Q: The target is a thiol:disulfide interchange protein from Bacteroidales: MTQVPEAAELLRRFKEAQANSAGIKISPIKTEKLLKEGTQFPDFTATDLDGRKWSNADVKGKVMVLNIWYTGCSPCRAEMSELSTWKDEMPEVMFFSSTYESAEIARPVIESQKFNWIPLVNNSSFIKYVGNNGYPLTAVIDKNGIIVMVEYGTSASKREALKQKIKSLVTH

The starting antibody Fv is: VH: EVQLQQSGAELVRPGALVKLSCKASGFSFNDPAMHWVKQRPEQGLEWIGRINLYTGDTIYDPKFQGKASITADTSSNTAYLQLSSLTSEDTAVYYCARRSYDLASYELAYWGQGTSVTVSS VL: DIQMTQSPASLSVSVGETVTITCRASENIYSDLAWYQQKQGKSPQLLVYAARNLMDGVPSRFSGSGSGTQYSLKINSLQSEDFGNYYCQHNFPTRGGTFGGGTKLEIK

Predicted starting complex, target first:
């Protein structure tokens, strides 16, 4: 018996397929579209739920953690309460969540889950970092802007490894 | 630096309507939200709601739904708080406030001087 | 919505004493808590953000602590300028803050 994917995962798949097929004028695929450990995190500008703008300048000299999600991702929602505790434990870290969805779509989930990371919305520019690897994507960026860990999907062991990596960056 | 200048004191009758203003100077282009807070005499602080000065989008505390209407004029960097069907419970000082851009956080670091509203017959 | 219970409602103490003001949240707020000072006739001033971090210019005799549902503001060696009202507030990215009921700190 075949399970039907959640509606938001279907929308994600549709948007990825549409972007790929709509690229009739295909530029050479840049191999650096995915996040690669050991490289500089790309420049960005993004807007949060309240309309506040964020960029690389806001994270300069700080550890940054990025979680890319969408409302239809059950594993994303299931981990949000645990991720919120990381902000309490490591207050000097800049924790961002990001979805391609609008503020109207994302806000009810963030409020119901009490997810306290900085909630970037309407951010389709980060979709390419997920590629075909699925959600959530979690990336850890050190104080020099270097990507030190990229994790796709989530599990208790993956979250433990991410958390230990982040802690190692803030202590030394 | 962000500074918030509020309109002057208001003496109004029950059942009337009042519209207060808050003008931002030194406005941070990156953080468009303006918050409103109520403080009744000798009492604590109550968050009313906030507006995005650029889009006009608002969020209200449920307690103030139907009582308060927050609007903005983006050309003048001014937010407004309109209070309707005034009663003695609306007698208070009303503050506008904004979050600190530098803290990357949600705390209200910048406050206007407050506007006193007195509802009396 | 989150309820914030602040205690005590008032304190009468002498200069040089140490006081602790407490806020309890109805659920875990993950250190998303601010402390404000408000002197008579003045606007509130932010003292502490993210439960523990002092704003620039705030004397080191102030300290914030706590986690989960229980938070405290401690003032060591009170000075005459410390008397006034104190408020905690829970802040959240998508909703406005919920304030505690306040603590009036008076000179004995």
């Amino acid at each position: 018996m075949t399970q039907v994917p959640e509606a938001a995962e279907l929308l994600r798949r549709f948007k990825e397929a549409q972007a790929n097929s709509a690229g009739i004028k295909i530029s050479p695929i840049k191999t650096e579209k995915l996040l690669k450990e050991g490289t500089q995190f790309p420049d960005f500008t993004a807007t949060d739920l309240d309309g506040r703008k964020w960029s690389n300048a806001d994270v300069k000299g700080k550890v940054m953690v990025l979680n890319i999600w969408y409302t239809g991702c059950s594993p994303c929602r299931a981990e949000m309460s645990e991720l919120s505790t990381w902000k309490d434990e490591m207050p000097e870290v800049m924790f961002f969540s990001s979805t391609y969805e609008s503020a109207e779509i994302a806000r009810p989930v963030i409020e119901s889950q009490k997810f306290n990371w900085i909630p970037l919305v309407n951010n389709s520019s980060f979709i390419k970092y997920v590629g075909n690897n699925g959600y959530p994507l979690t990336a850890v960026i050190d104080k020099n802007g270097i990507i030190v860990m990229v994790e796709y999907g989530t599990s208790a062991s993956k979250r433990e490894a991410l958390k230990q990596k982040i802690k190692s960056l803030v202590t030394h | 630096e962000v500074q918030l200048q509020q309109s002057g004191a208001e003496l109004v009758r029950p059942g009337a309507l009042v519209k207060l203003s808050c003008k931002a100077s030194g406005f941070s282009f990156n953080d468009p939200a303006m918050h409103w807070v109520k403080q009744r005499p000798e009492q604590g602080l109550e968050w009313i709601g906030r507006i995005n000065l650029y889009t006009g989008d608002t969020i209200y505390d449920p307690k103030f739904q139907g009582k308060a209407s927050i609007t903005a004029d983006t050309s003048s960097n001014t937010a407004y708080l309109q209070l309707s069907s005034l009663t003695s419970e609306d007698t208070a000082v009303y503050y506008c406030a904004r979050r600190s851009y530098d803290l990357a956080s949600y705390e209200l670091a910048y406050w206007g001087q407050g506007t006193s509203v007195t509802v009396s017959s | 919505d989150i309820q914030m219970t602040q205690s005590p409602a008032s304190l009468s103490v002498s200069v040089g004493e140490t006081v602790t003001i407490t806020c309890r949240a109805s659920e875990n707020i993950y250190s998303d808590l601010a402390w404000y000072q408000q002197k008579q006739g003045k606007s509130p001033q932010l003292l502490v953000y993210a439960a523990r971090n002092l704003m620039d210019g705030v004397p080191s005799r102030f300290s914030g602590s706590g986690s989960g549902t229980q938070y405290s503001l401690k003032i060591n060696s009170l000075q005459s300028e410390d008397f006034g009202n104190y408020y905690c507030q829970h802040n959240f990215p998508t909703r406005g803050g919920t304030f505690g009921g306040g603590t009036k700190l008076e000179i004995k």

Where do they meet?

A: The site includes target Leu49 to Trp54, Ser84 to Met94, and Arg107 to Pro119. All structures and binding outcomes here are computed, not measured. Antibody residues carry H: or L: for heavy or light chain, numbered sequentially along each; unprefixed residues are the target's. Each candidate is built on the baseline, the best design so far.

Q: What about H:aspartate 31 to isoleucine, H:tyrosine 106 to phenylalanine and L:glutamate 27 to lysine?

A: H:Asp31 rests against Arg52, H:Tyr106 grazes Lys87 and Asn116 to Pro119, and L:Glu27 salt-bridges Lys114. Predicted affinity is lower. No reliable pose emerges, but lysine may repel Lys114.

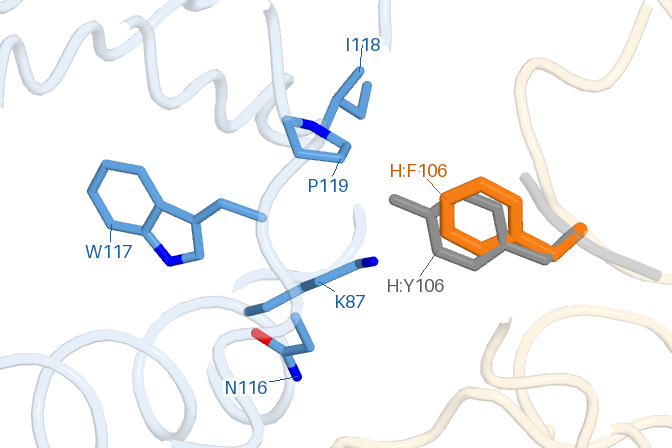
H:tyrosine 106 to phenylalanine near Lys87 and Asn116, with the old side chain gray, the new orange and target residues blue. Dashes in these pictures mark polar contacts in a single prediction; a bond that most other predictions lack is treated as absent in the text.

Q: And L:phenylalanine 92 to glutamate with L:threonine 94 to serine?

A: L:Phe92 lies against Ile110 and Lys114 to Asn116; L:Thr94 touches Leu49 and Arg107 and hydrogen-bonds Glu111. This candidate scores below the baseline. Its geometry is uncertain, though both mutations probably sacrifice nonpolar packing.

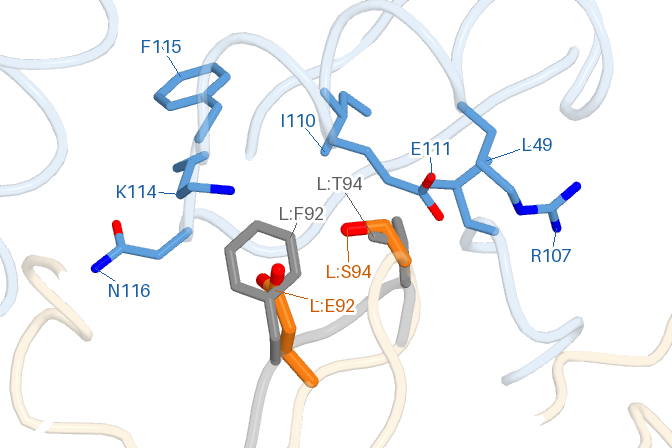
L:phenylalanine 92 to glutamate and L:threonine 94 to serine, near Ile110 and Glu111.

Q: How about H:threonine 55 to asparagine, H:serine 105 to arginine and L:glutamate 27 to aspartate?

A: H:Thr55 has no stable contact, H:Ser105 brushes Arg52, and L:Glu27 pairs with Lys114. Predicted affinity is higher, so all three enter the baseline. H:Arg105 hydrogen-bonds Arg52 through its backbone, perhaps outweighing repulsion from nearby Lys87. L:Asp27 only grazes Lys114, and H:Asn55 remains unengaged.

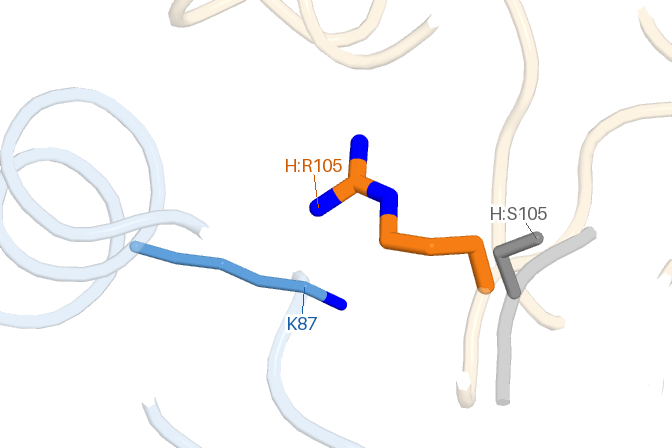
H:serine 105 to arginine beside Lys87.

Q: What of H:asparagine 52 to tyrosine, L:arginine 52 to serine and L:threonine 94 to aspartate?

A: H:Asn52 skims Asp50 and Gly51, L:Arg52 salt-bridges Asp88 and bonds to its backbone, and L:Thr94 contacts Leu49 and Glu111. The set is predicted to be strongly deleterious. No pose is dependable, but serine cannot keep the salt bridge, and aspartate may repel Glu111.

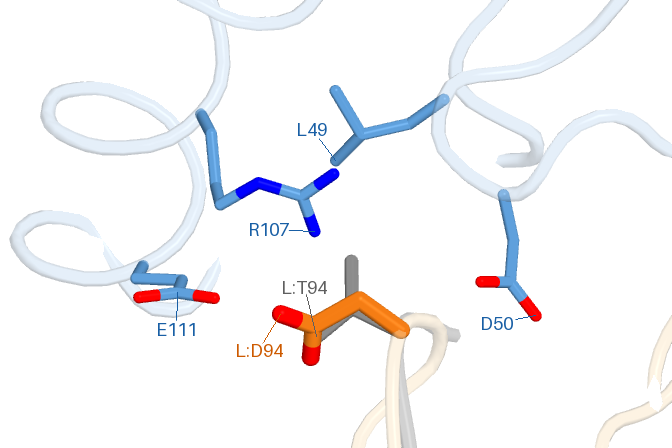
L:threonine 94 to aspartate near Leu49 and Glu111.

Q: And H:asparagine 30 to aspartate, H:alanine 33 to histidine and H:arginine 99 to tyrosine?

A: H:Asn30 bonds backbone to backbone with Lys53, while H:Ala33 brushes Asp50 and H:Arg99 salt-bridges it. Predicted affinity is much lower. With the structure unresolved, losing a charge partner for Asp50 is one plausible cause.

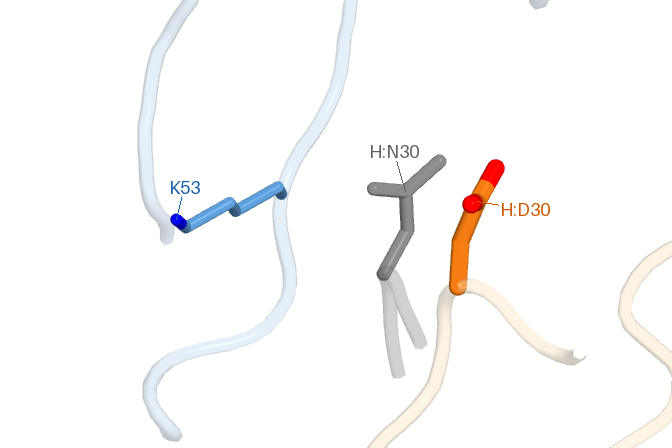
H:asparagine 30 to aspartate beside Lys53.

Q: What follows from H:asparagine 30 to tryptophan, H:aspartate 31 to glutamate and H:serine 100 to tyrosine?

A: H:Asn30 holds Lys53, H:Asp31 salt-bridges Arg52, and the H:Ser100 backbone also bonds to Arg52. The candidate scores far below the baseline. It lacks a trustworthy pose; three larger side chains might crowd this target strand.

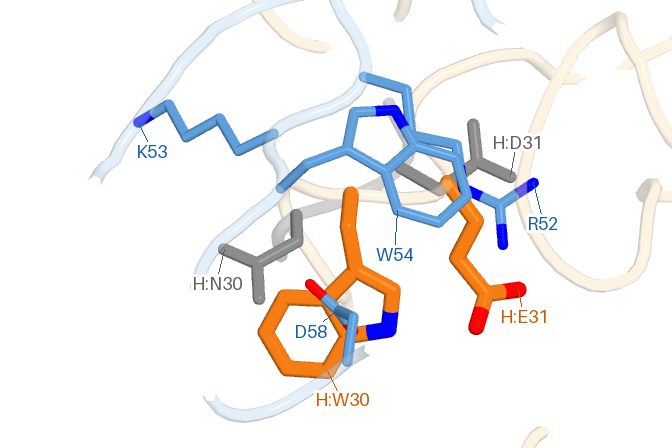
H:asparagine 30 to tryptophan and H:aspartate 31 to glutamate, near Arg52 and Lys53.

Q: How does H:arginine 50 to lysine fare with H:asparagine 52 to tyrosine?

A: H:Arg50 salt-bridges Asp50 near Arg107, and H:Asn52 lightly touches Asp50 and Gly51. Predicted affinity is far lower. Contacts are uncertain, but lysine may lack arginine's reach, or tyrosine may not fit.

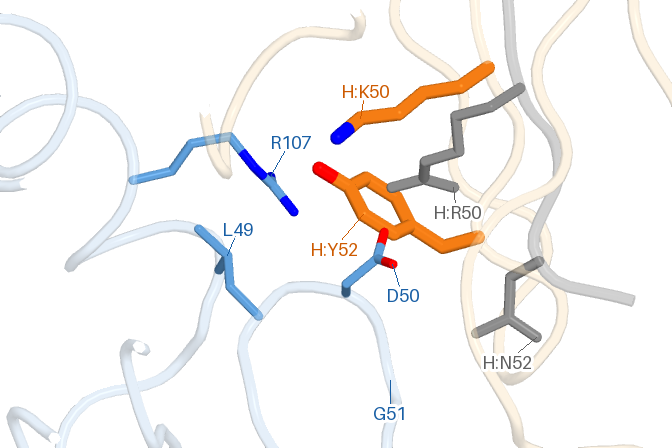
H:arginine 50 to lysine and H:asparagine 52 to tyrosine, around Asp50 and Gly51.

Q: And H:arginine 99 to asparagine, H:tyrosine 101 to tryptophan and L:tyrosine 30 to lysine?

A: H:Arg99 pairs with Asp50, H:Tyr101 hydrogen-bonds Arg52 and Asp58, and L:Tyr30 covers Ser84 and Thr85. Together they are predicted to be highly deleterious. No clear pose results; losing the salt bridge and both tyrosines' contacts could contribute.

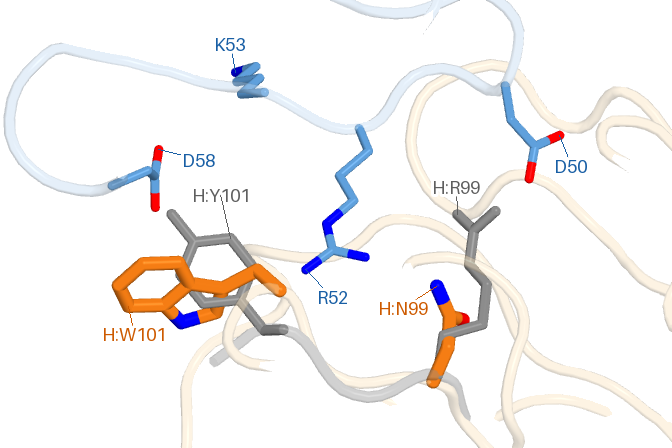
H:arginine 99 to asparagine and H:tyrosine 101 to tryptophan, near Asp50, Arg52 and Asp58.

Q: What about H:aspartate 31 to threonine, H:serine 100 to alanine and L:aspartate 32 to lysine?

A: Both heavy-chain residues engage Arg52, and L:Asp32 hydrogen-bonds Asn116. This scores far below the baseline. Placement is unreliable, but removing two acids and adding a base probably suits Arg52 and Lys87 poorly.

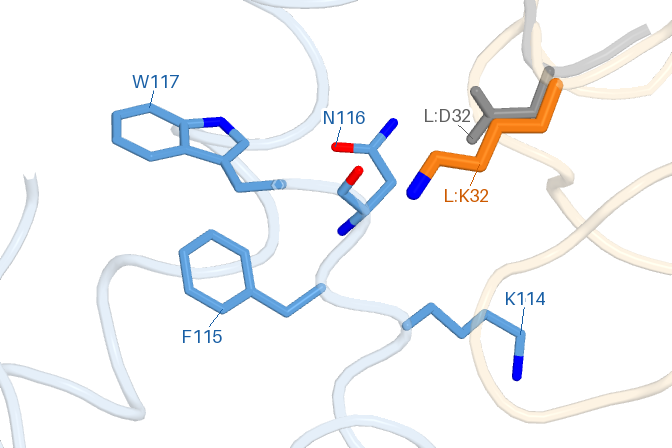
L:aspartate 32 to lysine near Lys114 and Asn116.

Q: And H:aspartate 31 to threonine with L:aspartate 32 to asparagine and L:arginine 52 to lysine?

A: The original residues engage Arg52, Asn116 and Asp88, respectively. Predicted affinity is much lower, with no settled pose. Even conservative swaps may upset charge pairing or hydrogen-bond geometry.

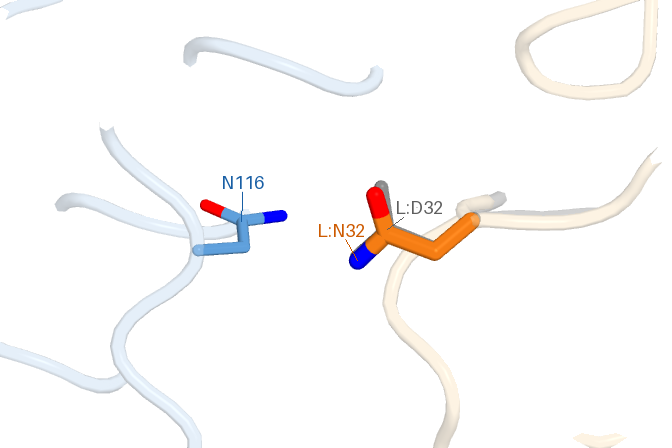
L:aspartate 32 to asparagine beside Asn116.

Q: What of H:asparagine 52 to histidine, H:arginine 105 to glutamine and L:serine 31 to phenylalanine?

A: H:Asn52 skims Asp50, the H:Arg105 backbone bonds to Arg52, and L:Ser31 hydrogen-bonds Asp88. The combination is predicted to be strongly deleterious. Its pose is unclear, though rings may be too bulky beside those two aspartates.

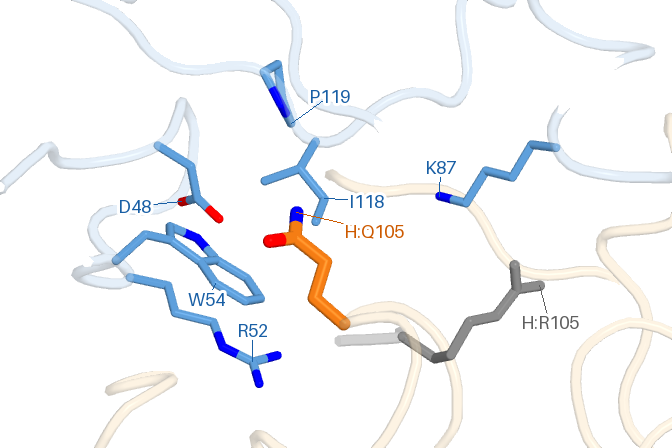
H:arginine 105 to glutamine near Arg52 and Lys87.

Q: How about H:alanine 33 to leucine, H:arginine 50 to serine and L:aspartate 32 to isoleucine?

A: H:Ala33 borders Asp50, H:Arg50 salt-bridges it, and L:Asp32 bonds to Asn116. Predicted affinity is far lower. New contacts cannot be assigned, but losing two polar anchors is a likely reason.

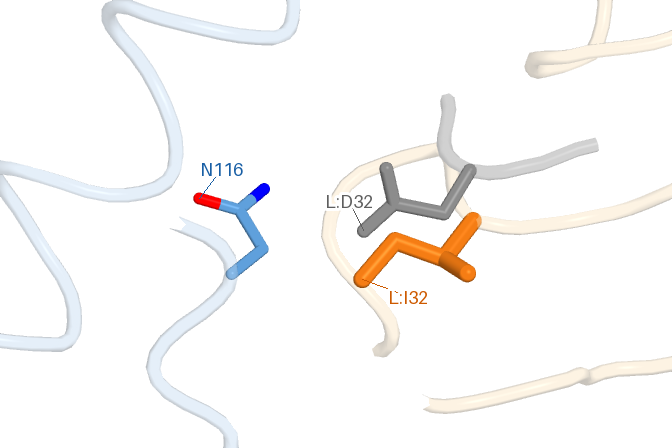
L:aspartate 32 to isoleucine beside Asn116.

Q: And L:serine 31 to alanine, L:asparagine 53 to serine and L:proline 93 to valine?

A: L:Ser31 hydrogen-bonds Asp88, L:Asn53 grazes Pro91, and L:Pro93 rests on Asn116 and Pro119. This candidate scores far above the baseline and replaces it. L:Ala31 still touches Asp88, L:Val93 keeps Pro119, L:Ser53 has no lasting contact, and H:Pro32 loses its packing against Arg52. These contacts do not explain the gain.

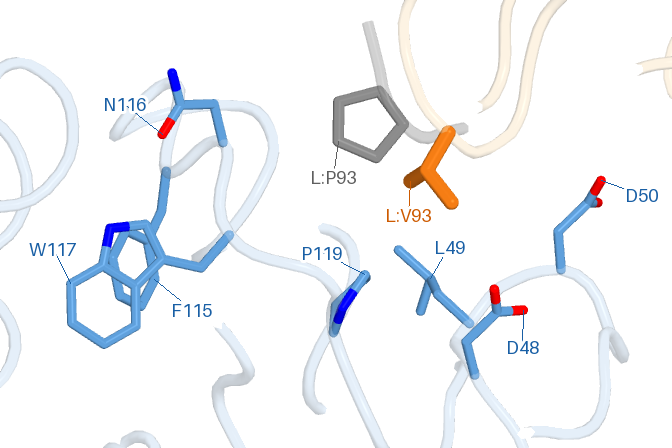
L:proline 93 to valine near Asn116 and Pro119.

Q: What about H:tyrosine 101 to arginine, H:tyrosine 106 to arginine and L:aspartate 32 to threonine?

A: H:Tyr101 now only brushes Arg52, H:Tyr106 hydrogen-bonds Asp48, and L:Asp32 engages Lys87 and Asn116. Predicted affinity is much lower. The pose is indeterminate; extra positive charge may repel Arg52 and Lys87.

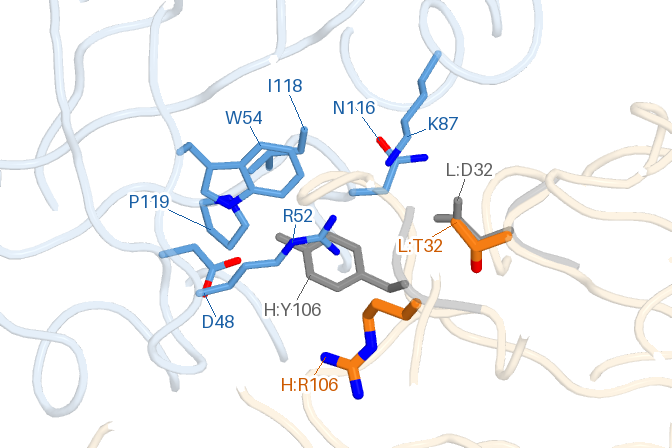
H:tyrosine 106 to arginine and L:aspartate 32 to threonine, near Asp48, Lys87 and Asn116.

Q: And H:arginine 105 to lysine, L:tyrosine 30 to phenylalanine and L:valine 93 to leucine?

A: H:Arg105 bonds to Arg52, L:Tyr30 covers Ser84 and Thr85, and L:Val93 meets Pro119. The result scores below the baseline. L:Phe30 adds contact with Lys114 and L:Leu93 with Asn116, but H:Lys105 loses the backbone bond, H:Ala104 leaves Met94, and H:Asp31 nears the like-charged Asp50. Those costs may outweigh the added packing.

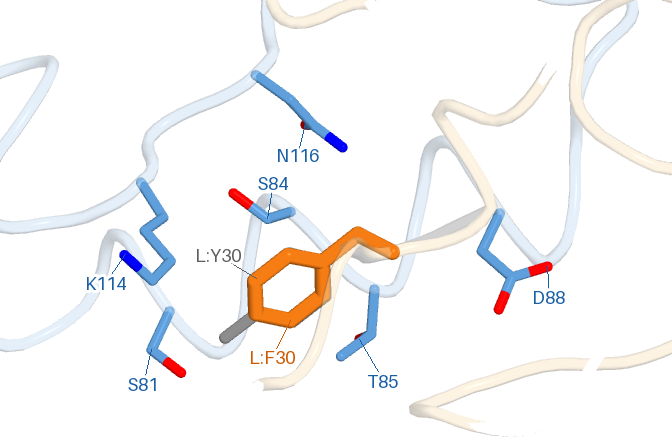
L:tyrosine 30 to phenylalanine near Ser84, Thr85 and Lys114.

Q: What of H:tyrosine 54 to asparagine with H:arginine 105 to tryptophan?

A: H:Tyr54 has no stable contact; H:Arg105 bonds to Arg52 and sits near Lys87. The pair is predicted to be beneficial and joins the baseline. H:Trp105 lies against Lys87 and Pro91, hydrogen-bonding the latter's backbone, while H:Asn54 stays unengaged. H:Ala104 gains a bond to Lys87 and H:Tyr106 one to Asn116, though H:Ala104 leaves Trp54 and H:Asp31 loses its salt bridge. Trading repulsion for packing plausibly helps, but neither mutation is tested alone.

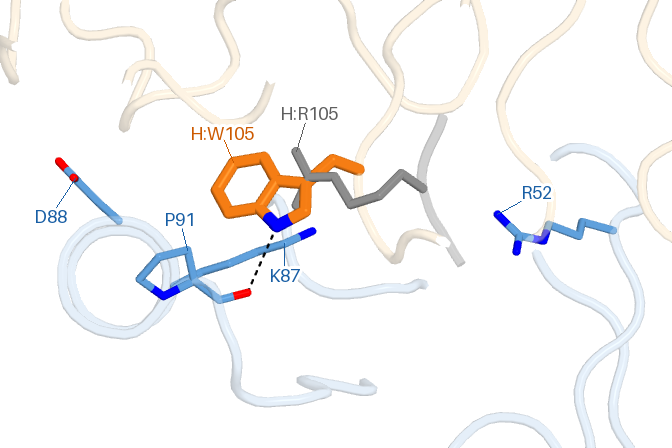
H:arginine 105 to tryptophan near Lys87 and Pro91.

Q: Which design is best overall?

A: That candidate, with predicted affinity far higher than the start's. It carries H:Asn54, H:Asn55, H:Trp105, L:Asp27, L:Ala31, L:Ser53 and L:Val93: VH: EVQLQQSGAELVRPGALVKLSCKASGFSFNDPAMHWVKQRPEQGLEWIGRINLNNGDTIYDPKFQGKASITADTSSNTAYLQLSSLTSEDTAVYYCARRSYDLAWYELAYWGQGTSVTVSS VL: DIQMTQSPASLSVSVGETVTITCRASDNIYADLAWYQQKQGKSPQLLVYAARSLMDGVPSRFSGSGSGTQYSLKINSLQSEDFGNYYCQHNFVTRGGTFGGGTKLEIK

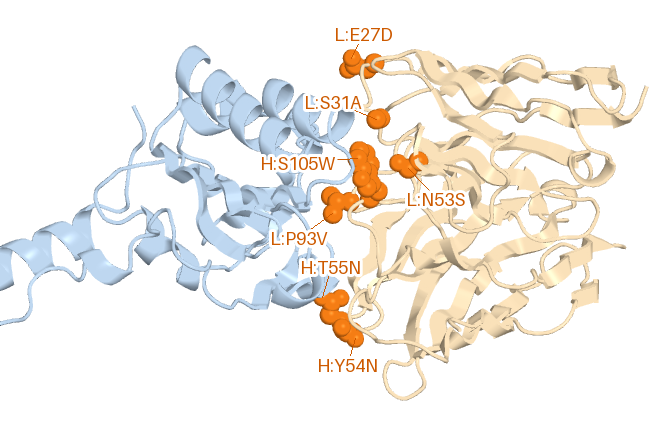
The final complex, target pale blue and binder pale orange, with side chains that differ from the start as orange spheres.

Q: What does this target want from a binder?

A: The predictions favor matched charges: H:Arg50 and H:Arg99 at Asp50, L:Arg52 at Asp88, and an acid at L:27 facing Lys114. They retain backbone hydrogen bonds from H:Asn30 to Lys53 and from H:Ser100, H:Tyr101 and H:Leu103 to Arg52, plus polar side chains at L:Asp32 for Asn116 and L:Thr94 for Glu111.

For packing, they favor aromatics at H:Trp105 by Pro91, L:Tyr30 by Ser84 and L:Phe92 by Ile110 and Phe115, alongside compact L:Ala31 and L:Val93. They disfavor reversing interface charges, stripping Asp50 of its partners, and adding bulk at H:33 or H:52. Because every mutation comes with others, these single-position preferences remain inferences.